Side-chain changes in a minibinder against the protease Prp

A polar glutamine stands among the leucines, isoleucines and aromatic rings of a mostly helical site on Prp, a ribosomal processing cysteine protease from unclassified Mycoplasmatales. A 72-residue minibinder is modelled against this site, which it meets with its first and third helices. Every structure and every effect on binding comes from a prediction model, and none is measured.

Target sequence, possibly a single domain: MTCLLYKLDKKNNFQCITIKGHANYTKTKKDIVCAAISAITNGTVNFLQLHYENDCKIYYQSANISIYPLNNNFECQLCLRLMFYQLENIANFYPDYLKISNTQIFERVT

Starting binder: SSEMEKFLLLLISFFQVMLKLLASGGSELSEEVEEMLDEFIESGEEFIKESSSPKAVKVVKDMVDLAKEMKN

Backbone model:
């Protein structure tokens, strides 16, 4: 199961996105839902590193990827919103594969 | 399952086209991107006609509408 954790500022810009997975290495089991999650996540990270390396800081830790926007670059934020939209669709239709959580909501609602 | 695969392929296809549009920085659409948009729209409209899931149809319809807007 993959988890996406995110935090927004007051203008709905992403302050951080962390994608936690159980896959920290390649397994032989093929799963179209997991493949879709990986394609979207890695595609976004590769795109940001190629075109917006000064606008986003990306950290890799074992099975986790964390994306920290360093500024309010519009194209970087739009790229993150595109990733979020597609992953949100997967989570809504396949909740056993992906869970999305706003860390601010957990702090606020408790 | 066949509907699941079609839906996920539409999500990935839309994502790939949108990333290519972002990389172009608002330049005139390349022949490749225009073909990708046309193929996505055709596949998306077929899904809308055949799917029995109103939720999936809404998601695909929103993507198709955006793709059509990008061609203008």
């Amino acid at each position: 199961m993959t988890c996406l954790l995110y935090k927004l500022d007051k203008k709905n810009n992403f302050q951080c996105i962390t994608i936690k997975g159980h896959a920290n290495y390649t397994k032989t089991k093929k799963d179209i839902v997991c493949a879709a999650i990986s394609a979207i996540t890695n595609g976004t990270v590769n795109f940001l590193q190629l075109h917006y390396e000064n606008d986003c800081k990306i950290y890799y830790q074992s099975a986790n990827i964390s994306i920290y926007p360093l500024n309010n670059n519009f194209e970087c934020q739009l790229c993150l919103r595109l990733m979020f939209y597609q992953l949100e669709n997967i989570a809504n239709f396949y909740p056993d594969y992906l869970k999305i959580s706003n860390t601010q909501i957990f702090e606020r609602v408790t | 399952s066949s509907e699941m695969e079609k839906f996920l392929l539409l999500l990935i296809s839309f994502f790939q086209v949108m990333l290519k549009l972002l990389a172009s920085g608002g330049s005139e659409l390349s022949e490749e991107v225009e073909e990708m948009l046309d193929e996505f729209i055709e596949s998306g409209e077929e899904f809308i006609k055949e799917s029995s899931s109103p939720k999936a149809v809404k998601v695909v319809k929103d993507m198709v509408d955006l793709a059509k807007e990008m061609k203008n």

All changes are in the binder. Each variant is built on and compared with the working design, the best so far, and its changes are dropped unless they improve on it.

With p.Met4Ser + p.Leu8Glu, predicted binding deteriorates. In helix 1, Met4 lies against target Tyr94, while Leu8 occupies a hydrophobic patch formed by target Ile32, Val33, Ala36, Ile90 and Tyr94. The variant has no reliable pose, so its contacts are unknown, but burying a carboxylate there is plausibly costly.

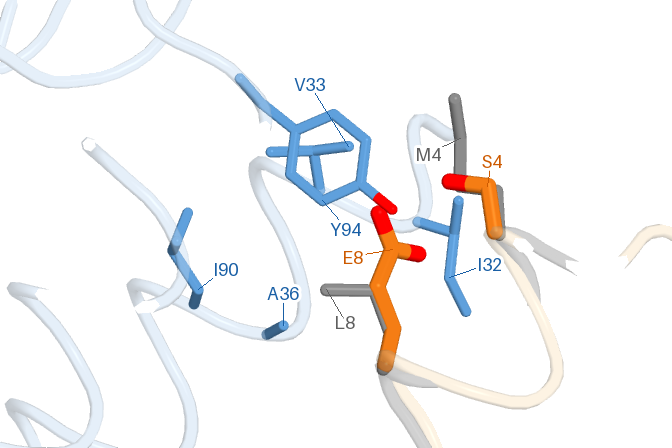
p.Met4Ser + p.Leu8Glu overlaid on the earlier pose near target Ile32 and Tyr94, with old side chains gray, new ones orange and target residues blue. Here and below, any dashes link polar atoms that lie close in one sampled model; the text counts only contacts that most of the models share.

With p.Leu19Trp + p.Val59Ile, the modelled association seems to weaken. Leu19 rests on target Phe47 and Leu82, and Val59, in helix 3, on target Asn89 and Phe93. Both replacements add bulk, and the indole in particular may not fit, although the pose is too uncertain to tell.

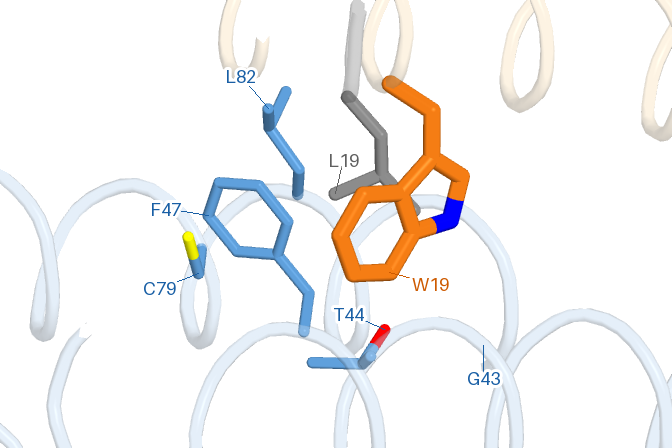
p.Leu19Trp near target Phe47 and Leu82.

The computed effect of p.Met4Gln + p.Lys55Gln is essentially null. The glutamines retain the old contacts, with target Tyr94 and Phe93 respectively, suggesting that neither the methionine sulfur nor the lysine charge is essential.

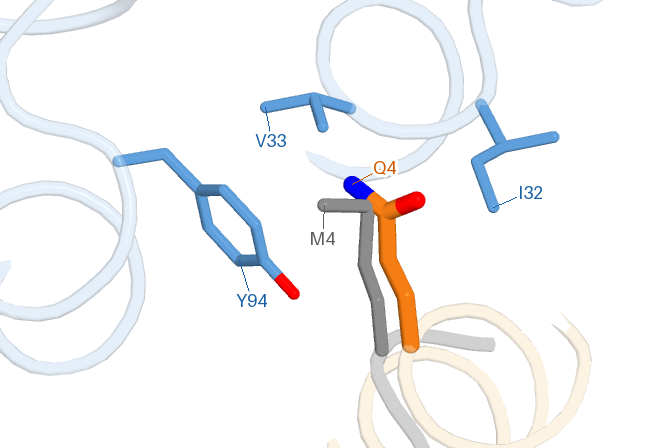
p.Met4Gln near target Val33 and Tyr94.

The pair p.Phe7Tyr + p.Phe14Asn is a large predicted setback. Phe7 meets the target rings Phe93 and Tyr94, whereas Phe14 only grazes target Leu82 and Gln86. The complex is no longer placed with confidence, and either the added hydroxyl or the lost ring could be responsible.

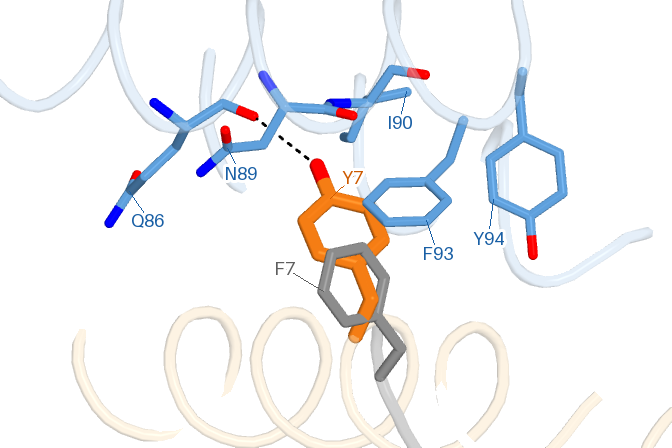
p.Phe7Tyr near target Phe93 and Tyr94.

For p.Leu8Met + p.Phe14Glu + p.Met18Ile + p.Ala23Ser, predicted binding deteriorates sharply, leaving no dependable pose. The changes reshape the side chain in the Leu8 patch, put a charge near target Leu82, add branching where Met18 touches that leucine, and bring a hydroxyl to target Phe47. Their effects cannot be separated.

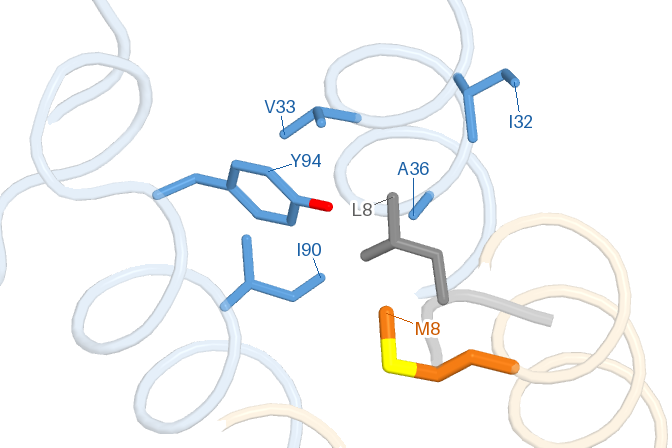
p.Leu8Met near target Val33, Ala36 and Ile90.

With p.Ile12Phe + p.Leu19Glu + p.Ala23Glu + p.Ala56Val, the modelled association seems to suffer. Ile12 and Ala56, which contact target Ala36 and Phe93 respectively, both grow, and two nonpolar neighbors of target Phe47 become acidic. Charges beside that ring seem a likely liability, though the new arrangement is unresolved.

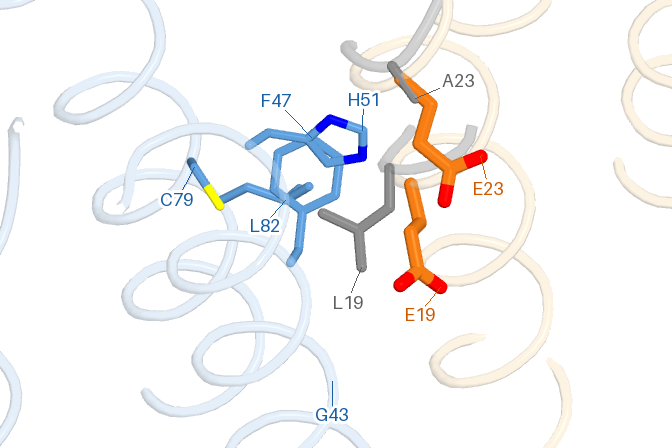
p.Leu19Glu + p.Ala23Glu overlaid on the earlier pose near target Phe47 and Leu82.

The computed effect of p.Phe7Asn + p.Asp62Trp + p.Met63Ile is unfavorable. Asparagine removes the ring that meets target Phe93 and Tyr94, while the other changes alter helix 3 beside target Tyr85. Lost aromatic packing is one possible cause, with no trustworthy pose to confirm it.

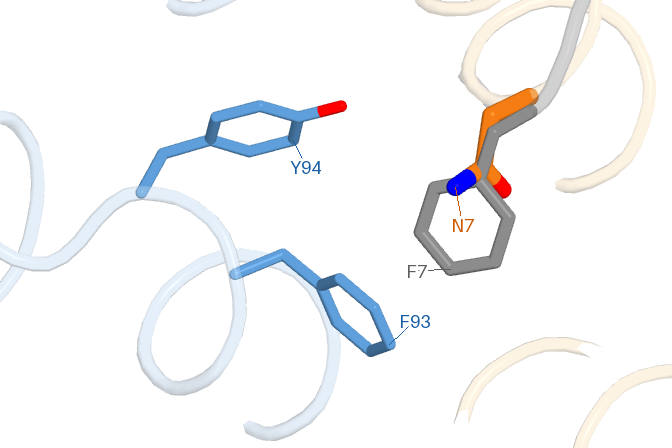
p.Phe7Asn overlaid on the earlier pose near target Phe93 and Tyr94.

The pair p.Leu8Tyr + p.Asp62Tyr is a predicted setback. Asp62 only brushes target Tyr85, but Leu8 is closely surrounded by hydrophobic target residues, where a rigid phenol may be hard to accommodate. The variant's own contacts remain uncertain.

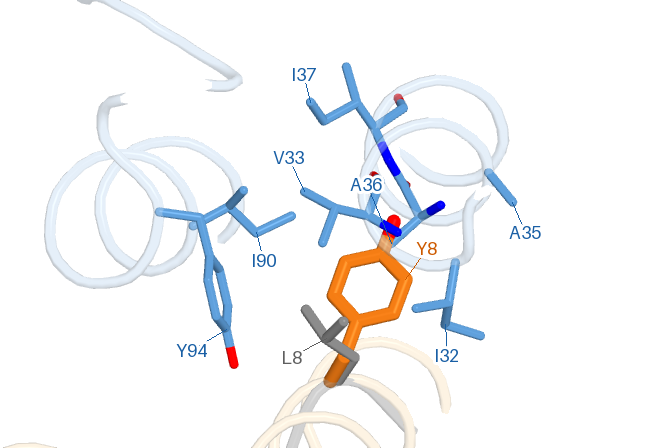
p.Leu8Tyr overlaid on the earlier pose near target Ile32, Ala36 and Ile90.

For p.Met4Glu + p.Asp62Ser, predicted binding improves greatly. Glu4 touches target Tyr94 more lightly than methionine does, and Ser62 stays marginal to target Tyr85. Elsewhere, the backbone of binder Leu11 gains a hydrogen bond to target Gln86, while binder Phe15 loses contact with that glutamine. These small shifts do not readily explain so large a gain. Both changes enter the working design.

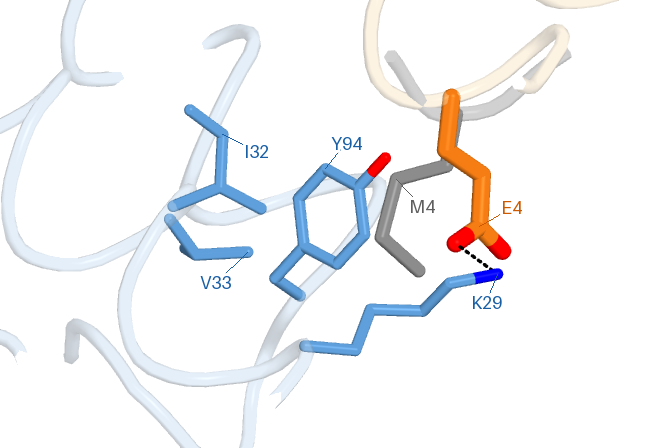
p.Met4Glu near target Lys29 and Tyr94.

With p.Ile12Ala + p.Ala23Val, the modelled association seems to deteriorate severely, and no convincing pose emerges. Alanine removes most of the side chain facing target Ala36, and valine adds branching against target Phe47. A gap at one position or crowding at the other could account for the loss.

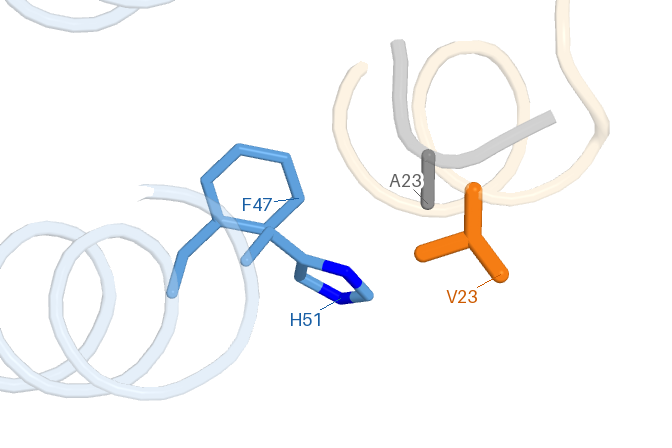
p.Ala23Val overlaid on the earlier pose near target Phe47 and His51.

The computed effect of p.Leu22Phe + p.Ser62Leu is strongly unfavorable. Leu22 fits against target Phe47, Glu75 and Cys79, where a ring may be too large, and position 62 becomes hydrophobic at the interface edge by target Tyr85. The new contacts cannot be assigned reliably.

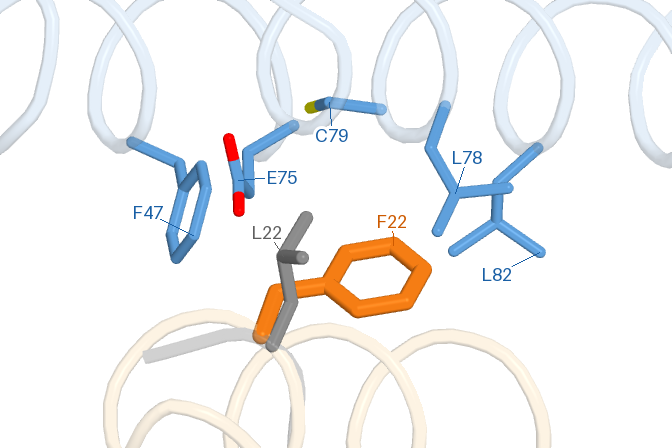
p.Leu22Phe overlaid on the earlier pose near target Phe47, Glu75 and Cys79.

The set p.Leu8Tyr + p.Lys55Thr + p.Val59Ile + p.Met63Tyr is a major predicted setback, with an uncertain pose. Tyrosine again enters the Leu8 patch, two neighbors of target Phe93 change shape, and another ring arrives near target Tyr85. Every variant that replaces Leu8 has lost ground, although none changes it alone.

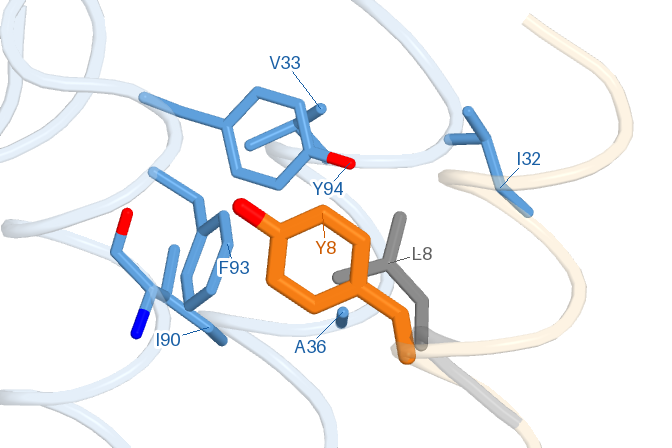
p.Leu8Tyr overlaid on the earlier pose near target Val33, Ile90 and Tyr94.

For p.Phe15His + p.Ala23Leu + p.Ser53Ile, predicted binding deteriorates markedly. Phe15 covers target Ile40, Gly43, Thr44 and Leu82, Ala23 abuts target Phe47, and the loop residue Ser53 skims target Phe93. Histidine offers less nonpolar surface and leucine demands more room, but without a credible pose neither can be blamed.

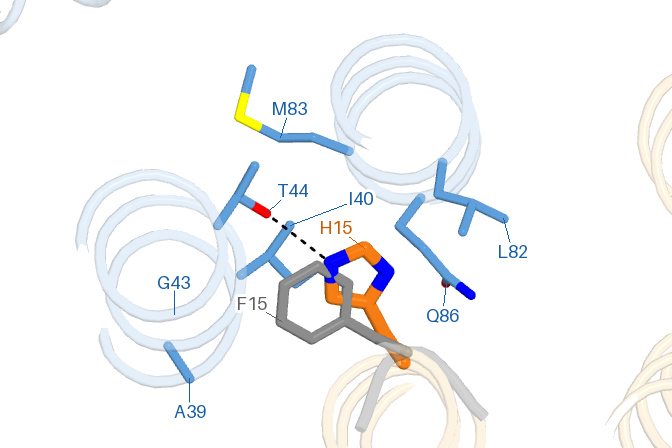
p.Phe15His near target Ile40, Thr44 and Leu82.

With p.Ile12Val + p.Ala56Met + p.Met63Gln, the modelled association seems to improve. Although smaller, Val12 adds target Ala39 and Ile40 to the Ala36 contact, perhaps because the helix sits closer. Met56 keeps the contact with target Phe93. Where Met63 is marginal, Gln63 lies against target Tyr85 and hydrogen-bonds to target Gln86, a bond that suits two amides. All three changes are carried forward.

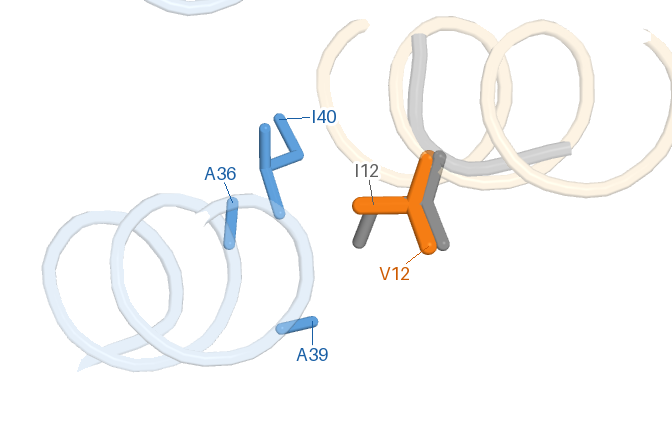
p.Ile12Val near target Ala36, Ala39 and Ile40.

The computed effect of p.Phe15Tyr + p.Leu19Ala + p.Ser62Ala is heavily unfavorable, and the pose becomes doubtful. The variant adds a hydroxyl to the central ring, trims the leucine covering target Phe47 and Leu82, and removes the hydrogen bond that Ser62 now makes to target Tyr85. Any of these might contribute.

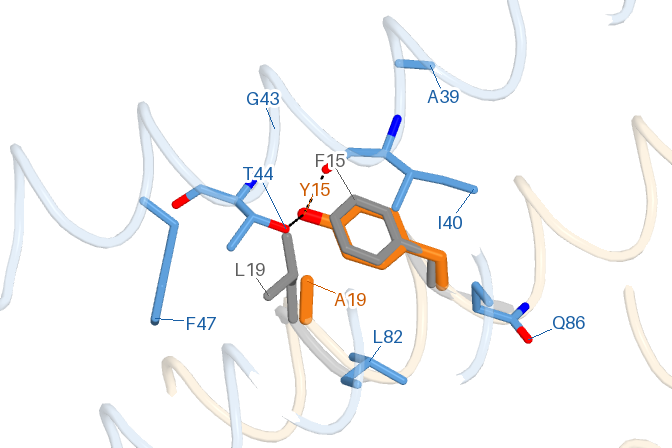
p.Phe15Tyr + p.Leu19Ala near target Thr44, Phe47 and Leu82.

The set p.Phe15Asn + p.Met56Ala + p.Val59Ile is a large predicted setback. Asn15 keeps target Ile40 and Leu82 and reaches Gln86, but gives up Gly43 and Thr44. Ala56 and Ile59 both touch target Phe93, and Ile59 adds Asn89. Despite some new contacts along helix 1, binder Leu22 loses target Phe47, Glu75 and Cys79, suggesting that this end of the helix lifts away.

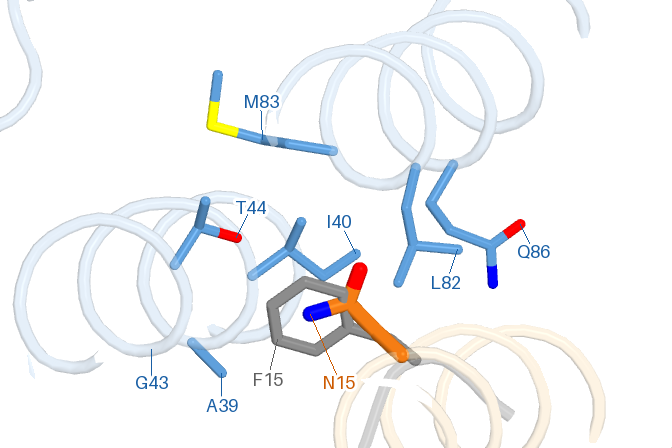
p.Phe15Asn near target Ile40, Thr44 and Gln86.

For p.Phe15Asn + p.Leu19Phe + p.Val59Thr, predicted binding falls steeply. Phe19 adds target Thr44 and Cys79 to the leucine's contacts, but Thr59 largely loses the valine's hold on target Phe93. Asn15 again has no hydrogen bond to the target, and an unpaired amide in these nonpolar surroundings may outweigh the extra packing.

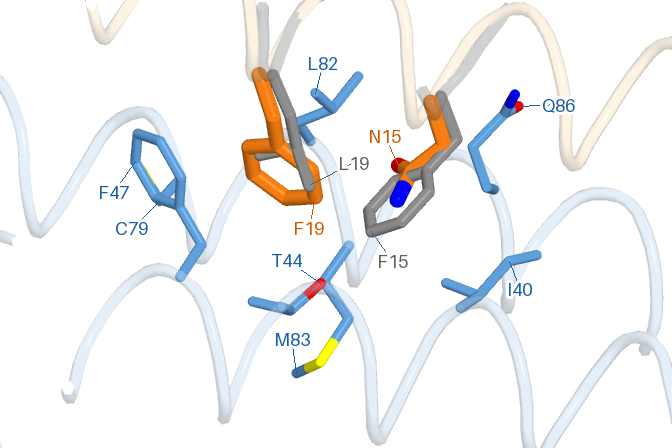
p.Phe15Asn + p.Leu19Phe near target Thr44, Phe47 and Leu82.

With p.Glu5Ala + p.Phe14Tyr + p.Phe15Asn + p.Leu22Ile, the modelled association seems to strengthen. This time Asn15 hydrogen-bonds to target Thr44, which may offset the cost of burying it. Tyr14 settles on target Leu82, Ile22 exchanges target Phe47 for Leu78, and Ala5, like the glutamate, scarcely meets target Ile32. Binder Glu4 also gains a salt bridge to target Lys30. No single change can take the credit, and all four are kept.

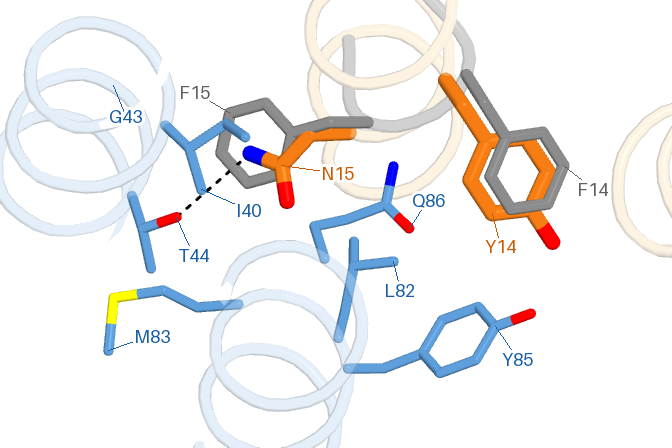
p.Phe14Tyr + p.Phe15Asn near target Thr44, Leu82 and Gln86.

This variant is the best overall, with a confidently modelled interface and far better predicted binding than the starting design.

Final binder: SSEEAKFLLLLVSYNQVMLKLIASGGSELSEEVEEMLDEFIESGEEFIKESSSPKMVKVVKSQVDLAKEMKN

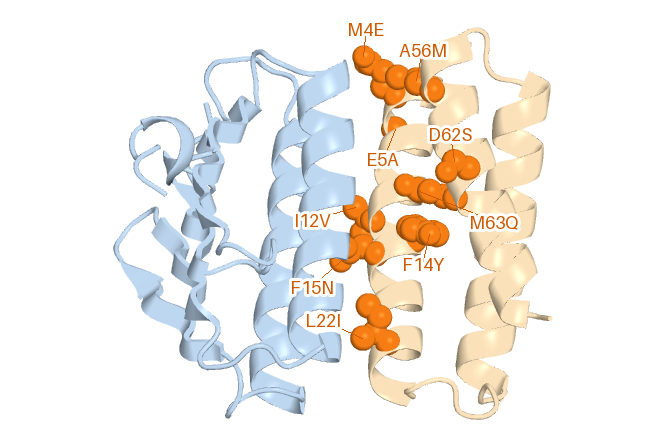
The final complex, with the target pale blue, the binder pale orange and side chains that differ from the start as orange spheres.

The predictions favor a binder whose first helix presents a nonpolar stripe of moderately sized side chains. Leu8 fills the patch around target Val33 and Ile90, supported by Leu11, and Val12 fits against target Ala36, Ala39 and Ile40. Tyr14, Met18 and Leu19 cover target Leu82, Ile22 meets target Leu78 and Cys79, and the small Ala23 lies beside target Phe47. Binder Phe7, Lys55, Met56 and Val59 surround target Phe93.

Polar groups appear to suit the interface where they find partners: binder Glu4 with target Lys30 and Tyr94, Gln63 and the Leu11 backbone with target Gln86, and Asn15 with target Thr44. Position 15 otherwise seems better left as phenylalanine, and serine is the favored residue at the edge position 62. Since changes always come in combination, the cautions are inferences. The predictions argue against replacing Phe7, Leu8 or Leu19, enlarging Ala23, placing a ring at position 22, or burying a charge or amide without a partner.